Side-chain swaps in a minibinder against Rho-binding antiterminator

The binder covered a patch of Rho-binding antiterminator made of a helix and the strands beside it. The helix offered hydrophobic side chains interspersed with acidic ones, and the strands added more negative charge around an exposed valine.

Target sequence: MSNPTTYTPIACAAYDYLEIAAMHREPVQLVLHDGTRLQAVACDVRVREQIEYFVVECAGAVQEIRLDQLVSIESLAQPPRFALIQIS

Starting binder, 63 residues: NPKKIREKIFMILIGELYNKLKKARSEEEKLKYARGYRRIARKNFDKEKIRIEFKKLFEIFFP

Folding the sequences together gives this model.
Amino acid sequence: MSNPTTYTPIACAAYDYLEIAAMHREPVQLVLHDGTRLQAVACDVRVREQIEYFVVECAGAVQEIRLDQLVSIESLAQPPRFALIQIS
Amino acid sequence: NPKKIREKIFMILIGELYNKLKKARSEEEKLKYARGYRRIARKNFDKEKIRIEFKKLFEIFFP
């Protein structure tokens, strides 16, 4: 399946959770399509030239991850603001 | 001016979402409205404008 960052039904539902995570600097686990699992603090959602990025801080370094690279996000907070959310 | 008309239509959509979020009775209901309005907005308007205005609403309604 292609991983469209702009495909509306799934992307919109997941997008709101990413924004909520960033607003609250939620500690999260991300799973990427290349199999990477990353534990990080959510920081922001950015848009550049119609491409959307999830900004996280991992081990003191900021990373930008295209939304179409994300498989899922899970809150690691206690209590979690959300459970496992499928993104693409 | 077509650009001004599109901007007015966009802000009307944002105002409608504001009112829906204000009247929502739960976090789940707020998320349902946000999802629906974002879907409509993304079909017709620039993603950066959408992000800016939705973030303002989210700061108010998802503190």

All structures and binding effects described here were computed, and none was checked at the bench.

At the start, the binder's second helix laid L31, R35 and R38 against the target helix, while R42 paired with target E52. Its third helix met the strand region through K47, R51 and K55, and set F58 against the target helix. The binder's tail, F62 and P63, reached target H24. Each candidate was made from and compared with the current lead, initially this starting design.

1. After R38->Y and F58->Y, the predicted affinity for the target was much lower. Binder R38 had formed a salt bridge with target D16 and lain against C12 and Y15, while binder F58 had covered target D16, E19, I20 and M23. The candidate could not be placed reliably. Losing the charge pair or crowding a hydroxyl into the interface could each have hurt, but the pair did not separate those effects.

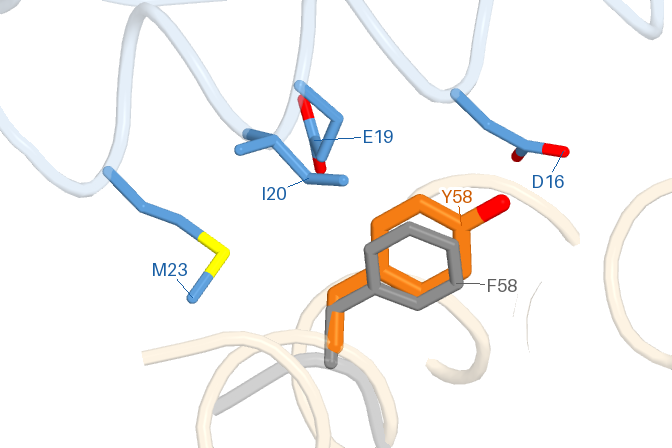
Binder F58->Y, laid onto the earlier pose near target D16, E19, I20 and M23, with the old side chain gray, the new one orange and target residues blue. In every panel, a dashed line is a polar contact in that particular model; the text follows the consensus of the predictions, so the two can differ.

2. The candidate with R39->L and R42->K showed reduced binding in the prediction. On the binder's second helix, R39 had only grazed target C12, whereas R42 had made the salt bridge to target E52. Lysine keeps the charge but has less reach and fewer hydrogen-bond donors, which may have mattered, although no dependable bound structure emerged to show it.

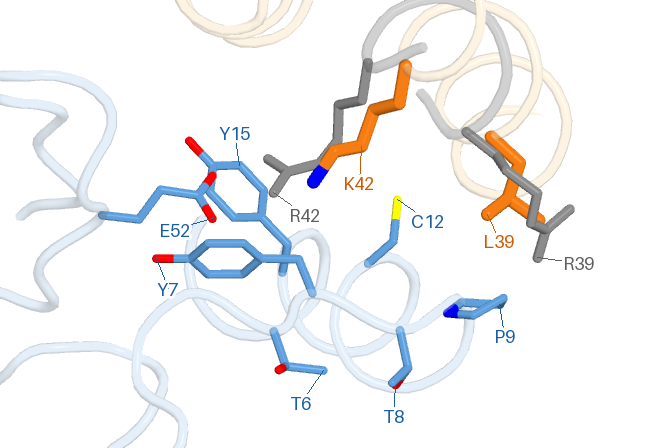
Binder R39->L and R42->K, with target residues including P9, C12, Y15 and E52.

3. The pair A34->I and E48->R fell far short of the current lead in computed binding. Binder A34, on the second helix, had been just within reach of target D16, and binder E48, on the third, had brushed target V47. The candidate's placement was uncertain. A branched isoleucine might have crowded the area around target D16, but such faint original contacts explained little.

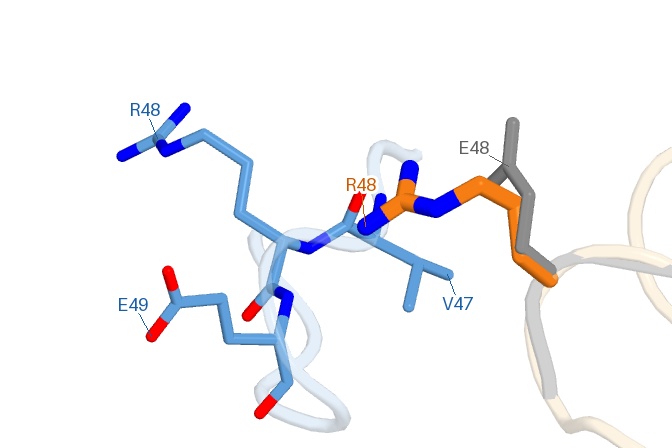
Binder E48->R, laid onto the earlier pose beside target V47, R48 and E49.

4. For R42->S, the predicted consequence was weaker binding. Serine is neutral and presumably too short to replace the salt bridge between the binder's second helix and target E52, though the complex was too uncertain to inspect. The starting design remained the current lead.

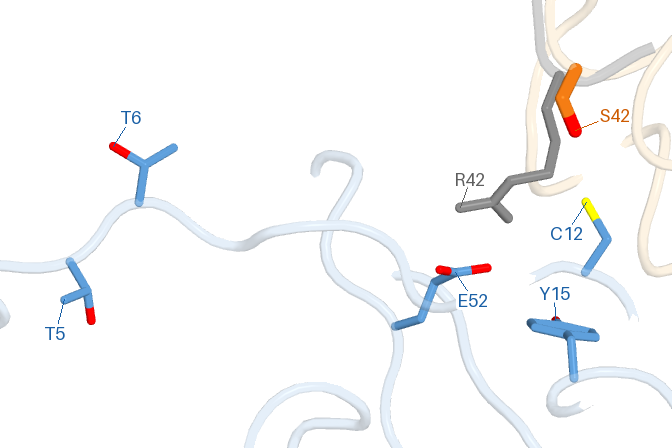
Binder R42->S, with target T5, T6, C12, Y15 and E52.

5. P63->T made the binder much stickier toward the target in the model. The backbone of the terminal proline had hydrogen-bonded to target H24, while threonine only skimmed target M23 and H24. Farther away, binder R42 traded its salt bridge with target E52 for a hydrogen bond to the backbone of target I10. These changes did not readily explain so large a gain. The candidate became the current lead, carrying T63 forward.

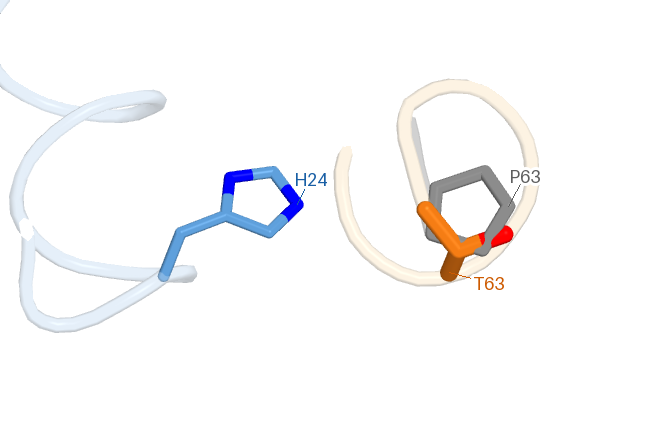
Binder P63->T beside target H24.

6. After R42->K and K47->I, the computed affinity dropped sharply. Binder R42 had bonded to the backbone of target I10 and rested on C12; lysine made only glancing contact there. On the third helix, I47 kept the packing against target V47, Q50 and E52 but lacked lysine's hydrogen bond to the Q50 backbone. Binder L31 also gained target I20, and binder R51 left target R46. The missing hydrogen bonds were a plausible cause, with neither swap isolated.

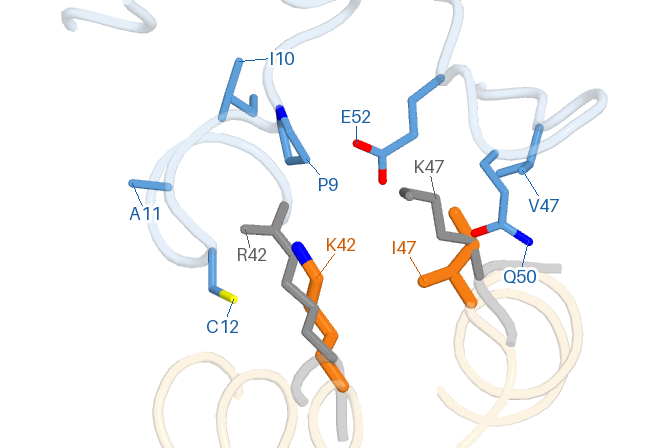
Binder R42->K and K47->I, with target residues including I10, C12, V47, Q50 and E52.

7. The candidate carrying R35->W and K47->D showed greatly reduced predicted binding. Binder R35 had lain over target C12 and A13, its backbone hydrogen-bonded to D16, and binder K47 had sat against target V47, Q50 and E52. No trustworthy arrangement was found for the candidate. A rigid indole may have been too bulky at the first site, and aspartate may have been repelled by target E52 at the second.

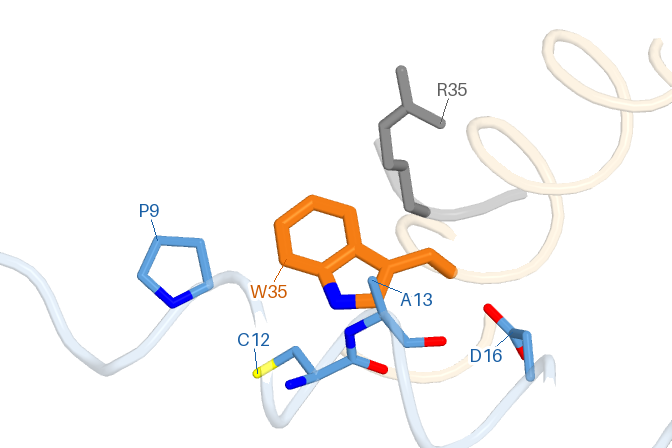
Binder R35->W near target P9, C12, A13 and D16.

8. The single swap R39->E underperformed the current lead in modelled binding. On the binder's second helix, arginine had scarcely reached target C12, whereas glutamate settled against it. Closer contact thus brought no benefit in this background, and the contacts left the loss unexplained.

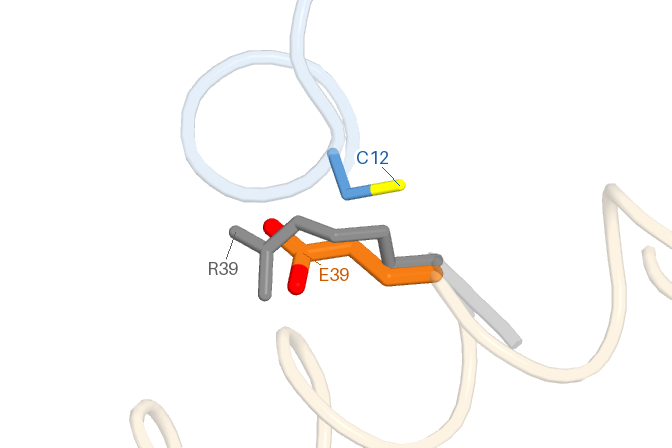
Binder R39->E beside target C12.

9. With R35->S, binding was predicted to improve. Serine preserved both the packing against target C12 and A13 and the hydrogen bond from the binder backbone to target D16, suggesting that the long arginine was unnecessary. Binder R42 regained its salt bridge to target E52, while binder R51 stopped packing against target R46 and V47. A small residue may have let the helices fit together more easily. This became the current lead, with S35 and T63.

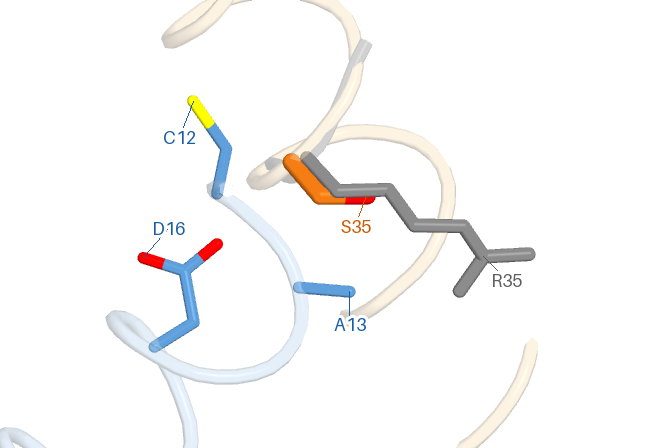
Binder R35->S with target C12, A13 and D16.

10. R6->K left the modelled binder about as sticky as before. This position on the binder's first helix made no lasting contact with the target as either residue, consistent with a charge-preserving swap away from the interface. The current lead kept R6.

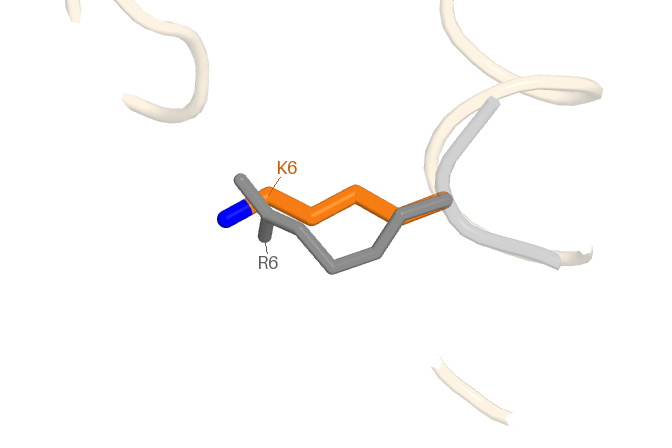
Binder R6->K, with no target residue near enough to draw.

11. After R51->L, the expected affinity was far lower. From the binder's third helix, R51 had hydrogen-bonded to the backbone of target V45. A leucine side chain cannot make that bond and also removes positive charge near an acidic surface. Either loss could have contributed, but the candidate had no well-defined binding position to examine.

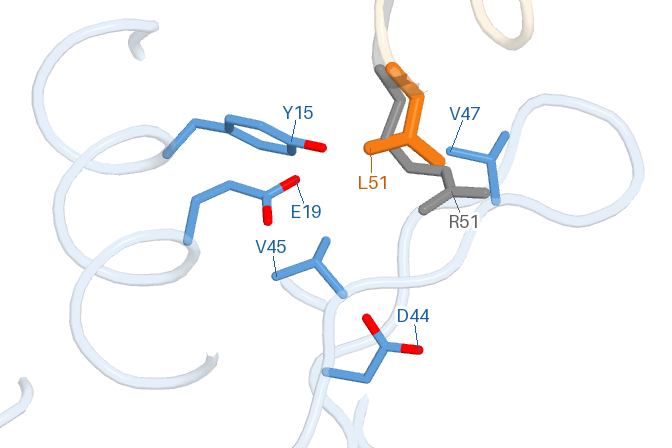
Binder R51->L, laid onto the earlier pose near target Y15, E19, D44, V45 and V47.

12. The F58->Y candidate showed much weaker computed binding. Like phenylalanine, the tyrosine on the binder's third helix lay against target D16, E19 and I20, and it added a hydrogen bond to D16. That bond may not have repaid the cost of stripping water from the hydroxyl, or it may have competed with binder R38 for the same carboxylate.

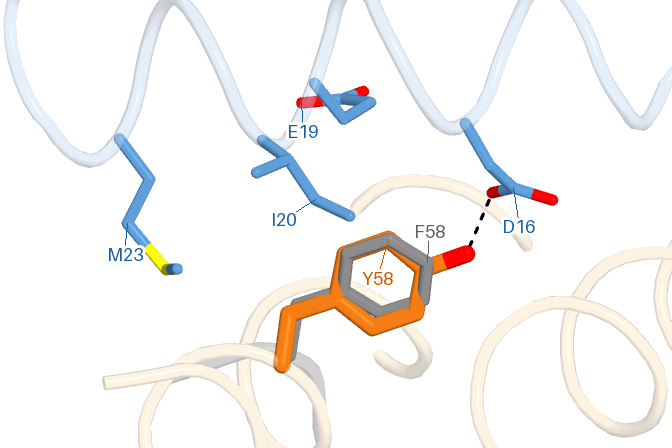
Binder F58->Y with target D16, E19, I20 and M23.

13. Together, R39->E and T63->P outperformed the current lead in predicted binding. Binder E39 rested against target C12, which arginine had only grazed, and the restored proline recovered its backbone hydrogen bond to target H24. Binder R42 lost its salt bridge to target E52. Both E39 and P63 had fared worse in separate comparisons while the binder still had R35, so their value apparently depended on S35 or on each other. The contacts did not settle which. The current lead now carried S35, E39 and P63.

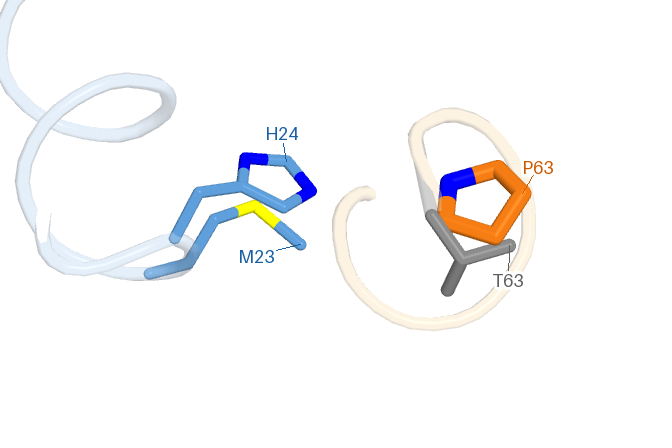
Binder T63->P beside target M23 and H24.

14. When F58->Y was made in this background, predicted binding worsened greatly. The binder's ring kept its contacts with target D16, E19, I20 and M23, and the hydroxyl again bonded to D16. The same result with either tail residue suggested a local preference for a ring without a polar tip.

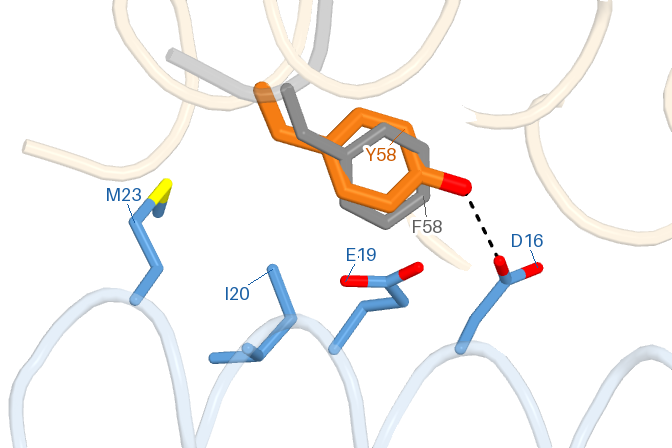
Binder F58->Y among target D16, E19, I20 and M23.

15. F58->V rendered the binder far less sticky in the prediction. Valine held on to target M23 but no longer covered D16, E19 or I20, and new packing between binder R51 and target V47 did not make up the difference. Hydrophobicity alone seemed insufficient: the site probably needed the reach and broad face of the phenyl ring.

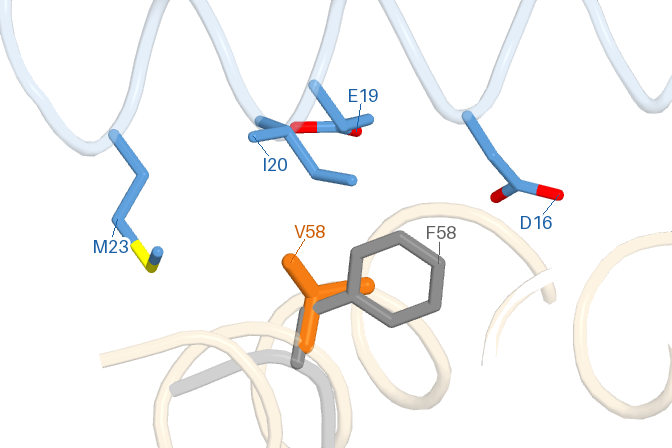
Binder F58->V with target D16, E19, I20 and M23.

16. After S35->Y, the modelled affinity fell steeply. Binder S35 had fitted against target C12 and A13, and with tyrosine the binder found no convincing placement. Since arginine had been accommodated here, length alone was unlikely to be the problem. A flexible chain can bend away from a tight spot where a rigid ring cannot, a reading that also fitted the earlier candidate containing W35.

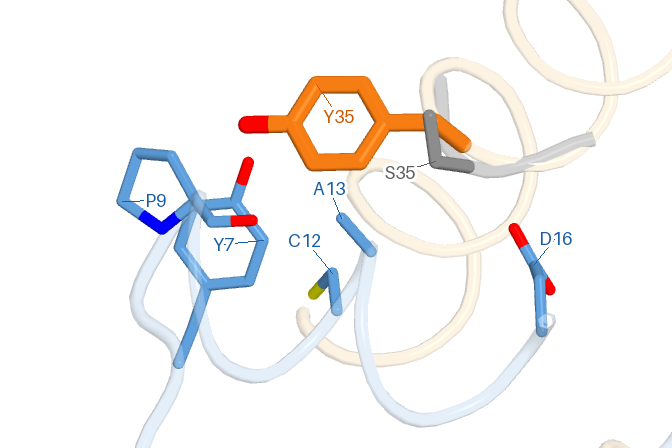
Binder S35->Y near target Y7, P9, C12, A13 and D16.

17. The R38->L candidate showed a large loss of predicted binding. Binder R38 had paired with target D16 while lying along C12 and Y15; leucine instead touched target D16 and I20, and the whole binder shifted. Binder L31 moved from target Y17 to F82, and binder S35 left target C12 and A13 to sit against D16. The arginine therefore appeared to help set the register of the second helix, as well as supplying a complementary charge.

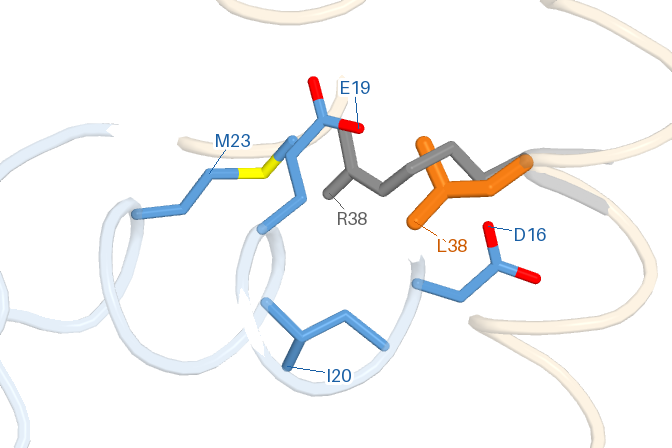
Binder R38->L, with the old binder laid onto the new pose near target D16, E19, I20 and M23.

18. The combination of R38->K and K55->E trailed the current lead by a wide margin in computed binding. Both binder positions had made salt bridges, R38 to target D16 and K55 to target D44. Lysine may have been a poor geometric substitute for arginine, and glutamate would have faced a like charge. The bound arrangement was unresolved, and the loss could not be assigned to either swap alone.

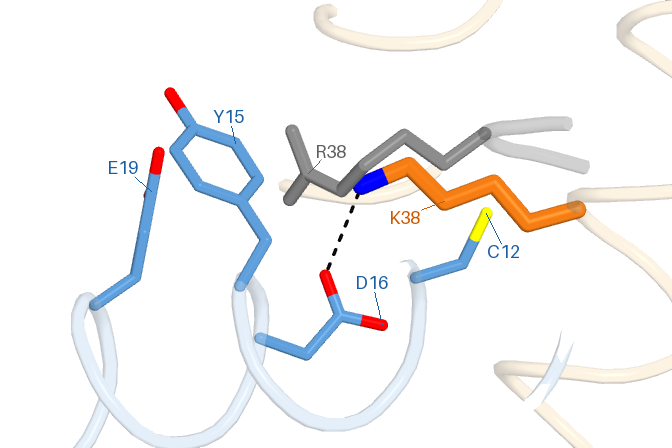
Binder R38->K with target C12, Y15, D16 and E19.

19. For R51->W with F62->K, the prediction was much poorer binding. Binder R51 had by now made only light contacts, whereas tryptophan lay against target R46 and V47 and bonded to the backbone of V45. In the binder's tail, K62 touched target M23 but gave up phenylalanine's packing against target I20 and its backbone bond to target H24. Elsewhere, binder L31, R42 and E48 gained contacts with target I20, E52 and E49, respectively, while binder K47 lost its bond to target Q50. Disturbing the tail may have outweighed the gains, though tryptophan could also have been responsible.

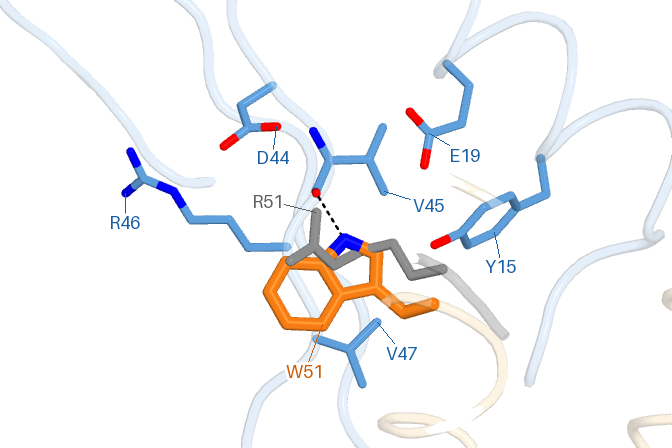
Binder R51->W with target Y15, E19, D44, V45, R46 and V47.

The best design overall was candidate 13, which differed from the start only by R35->S and R39->E. It was predicted to bind far better than the starting design, with a confidently modelled interface.

Final binder: NPKKIREKIFMILIGELYNKLKKARSEEEKLKYASGYREIARKNFDKEKIRIEFKKLFEIFFP

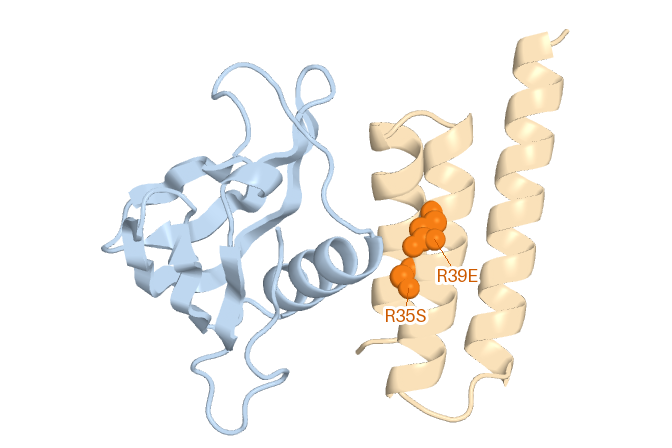
The final complex, with the target pale blue, the binder pale orange and the changed binder side chains, S35 and E39, as orange spheres.

Along the target helix, the predictions favored arginine at binder position 38, paired with target D16, and phenylalanine at binder position 58, spread over target D16, E19, I20 and M23. Leucine at the former, and tyrosine or valine at the latter, carried large penalties. Binder position 35 did best with a small serine against target C12 and A13, and aromatic rings there were best avoided. Binder L31 and F62 supplied flanking hydrophobic contacts with target Y17 and I20, though neither was tested alone.

Toward the target's strands and loops, the predictions favored keeping long, positively charged hydrogen-bond donors on the binder. Single swaps supported R42 and R51, while the case for K47 and K55 rested on their contacts and on paired swaps. Binder E39 and P63 were favored together alongside S35, but not as general rules. Extra hydrogen bonds or closer packing did not reliably raise predicted affinity; the best-placed designs kept the binder's R38 and F58, left position 35 uncrowded, and presented basic side chains to the target's acidic strands.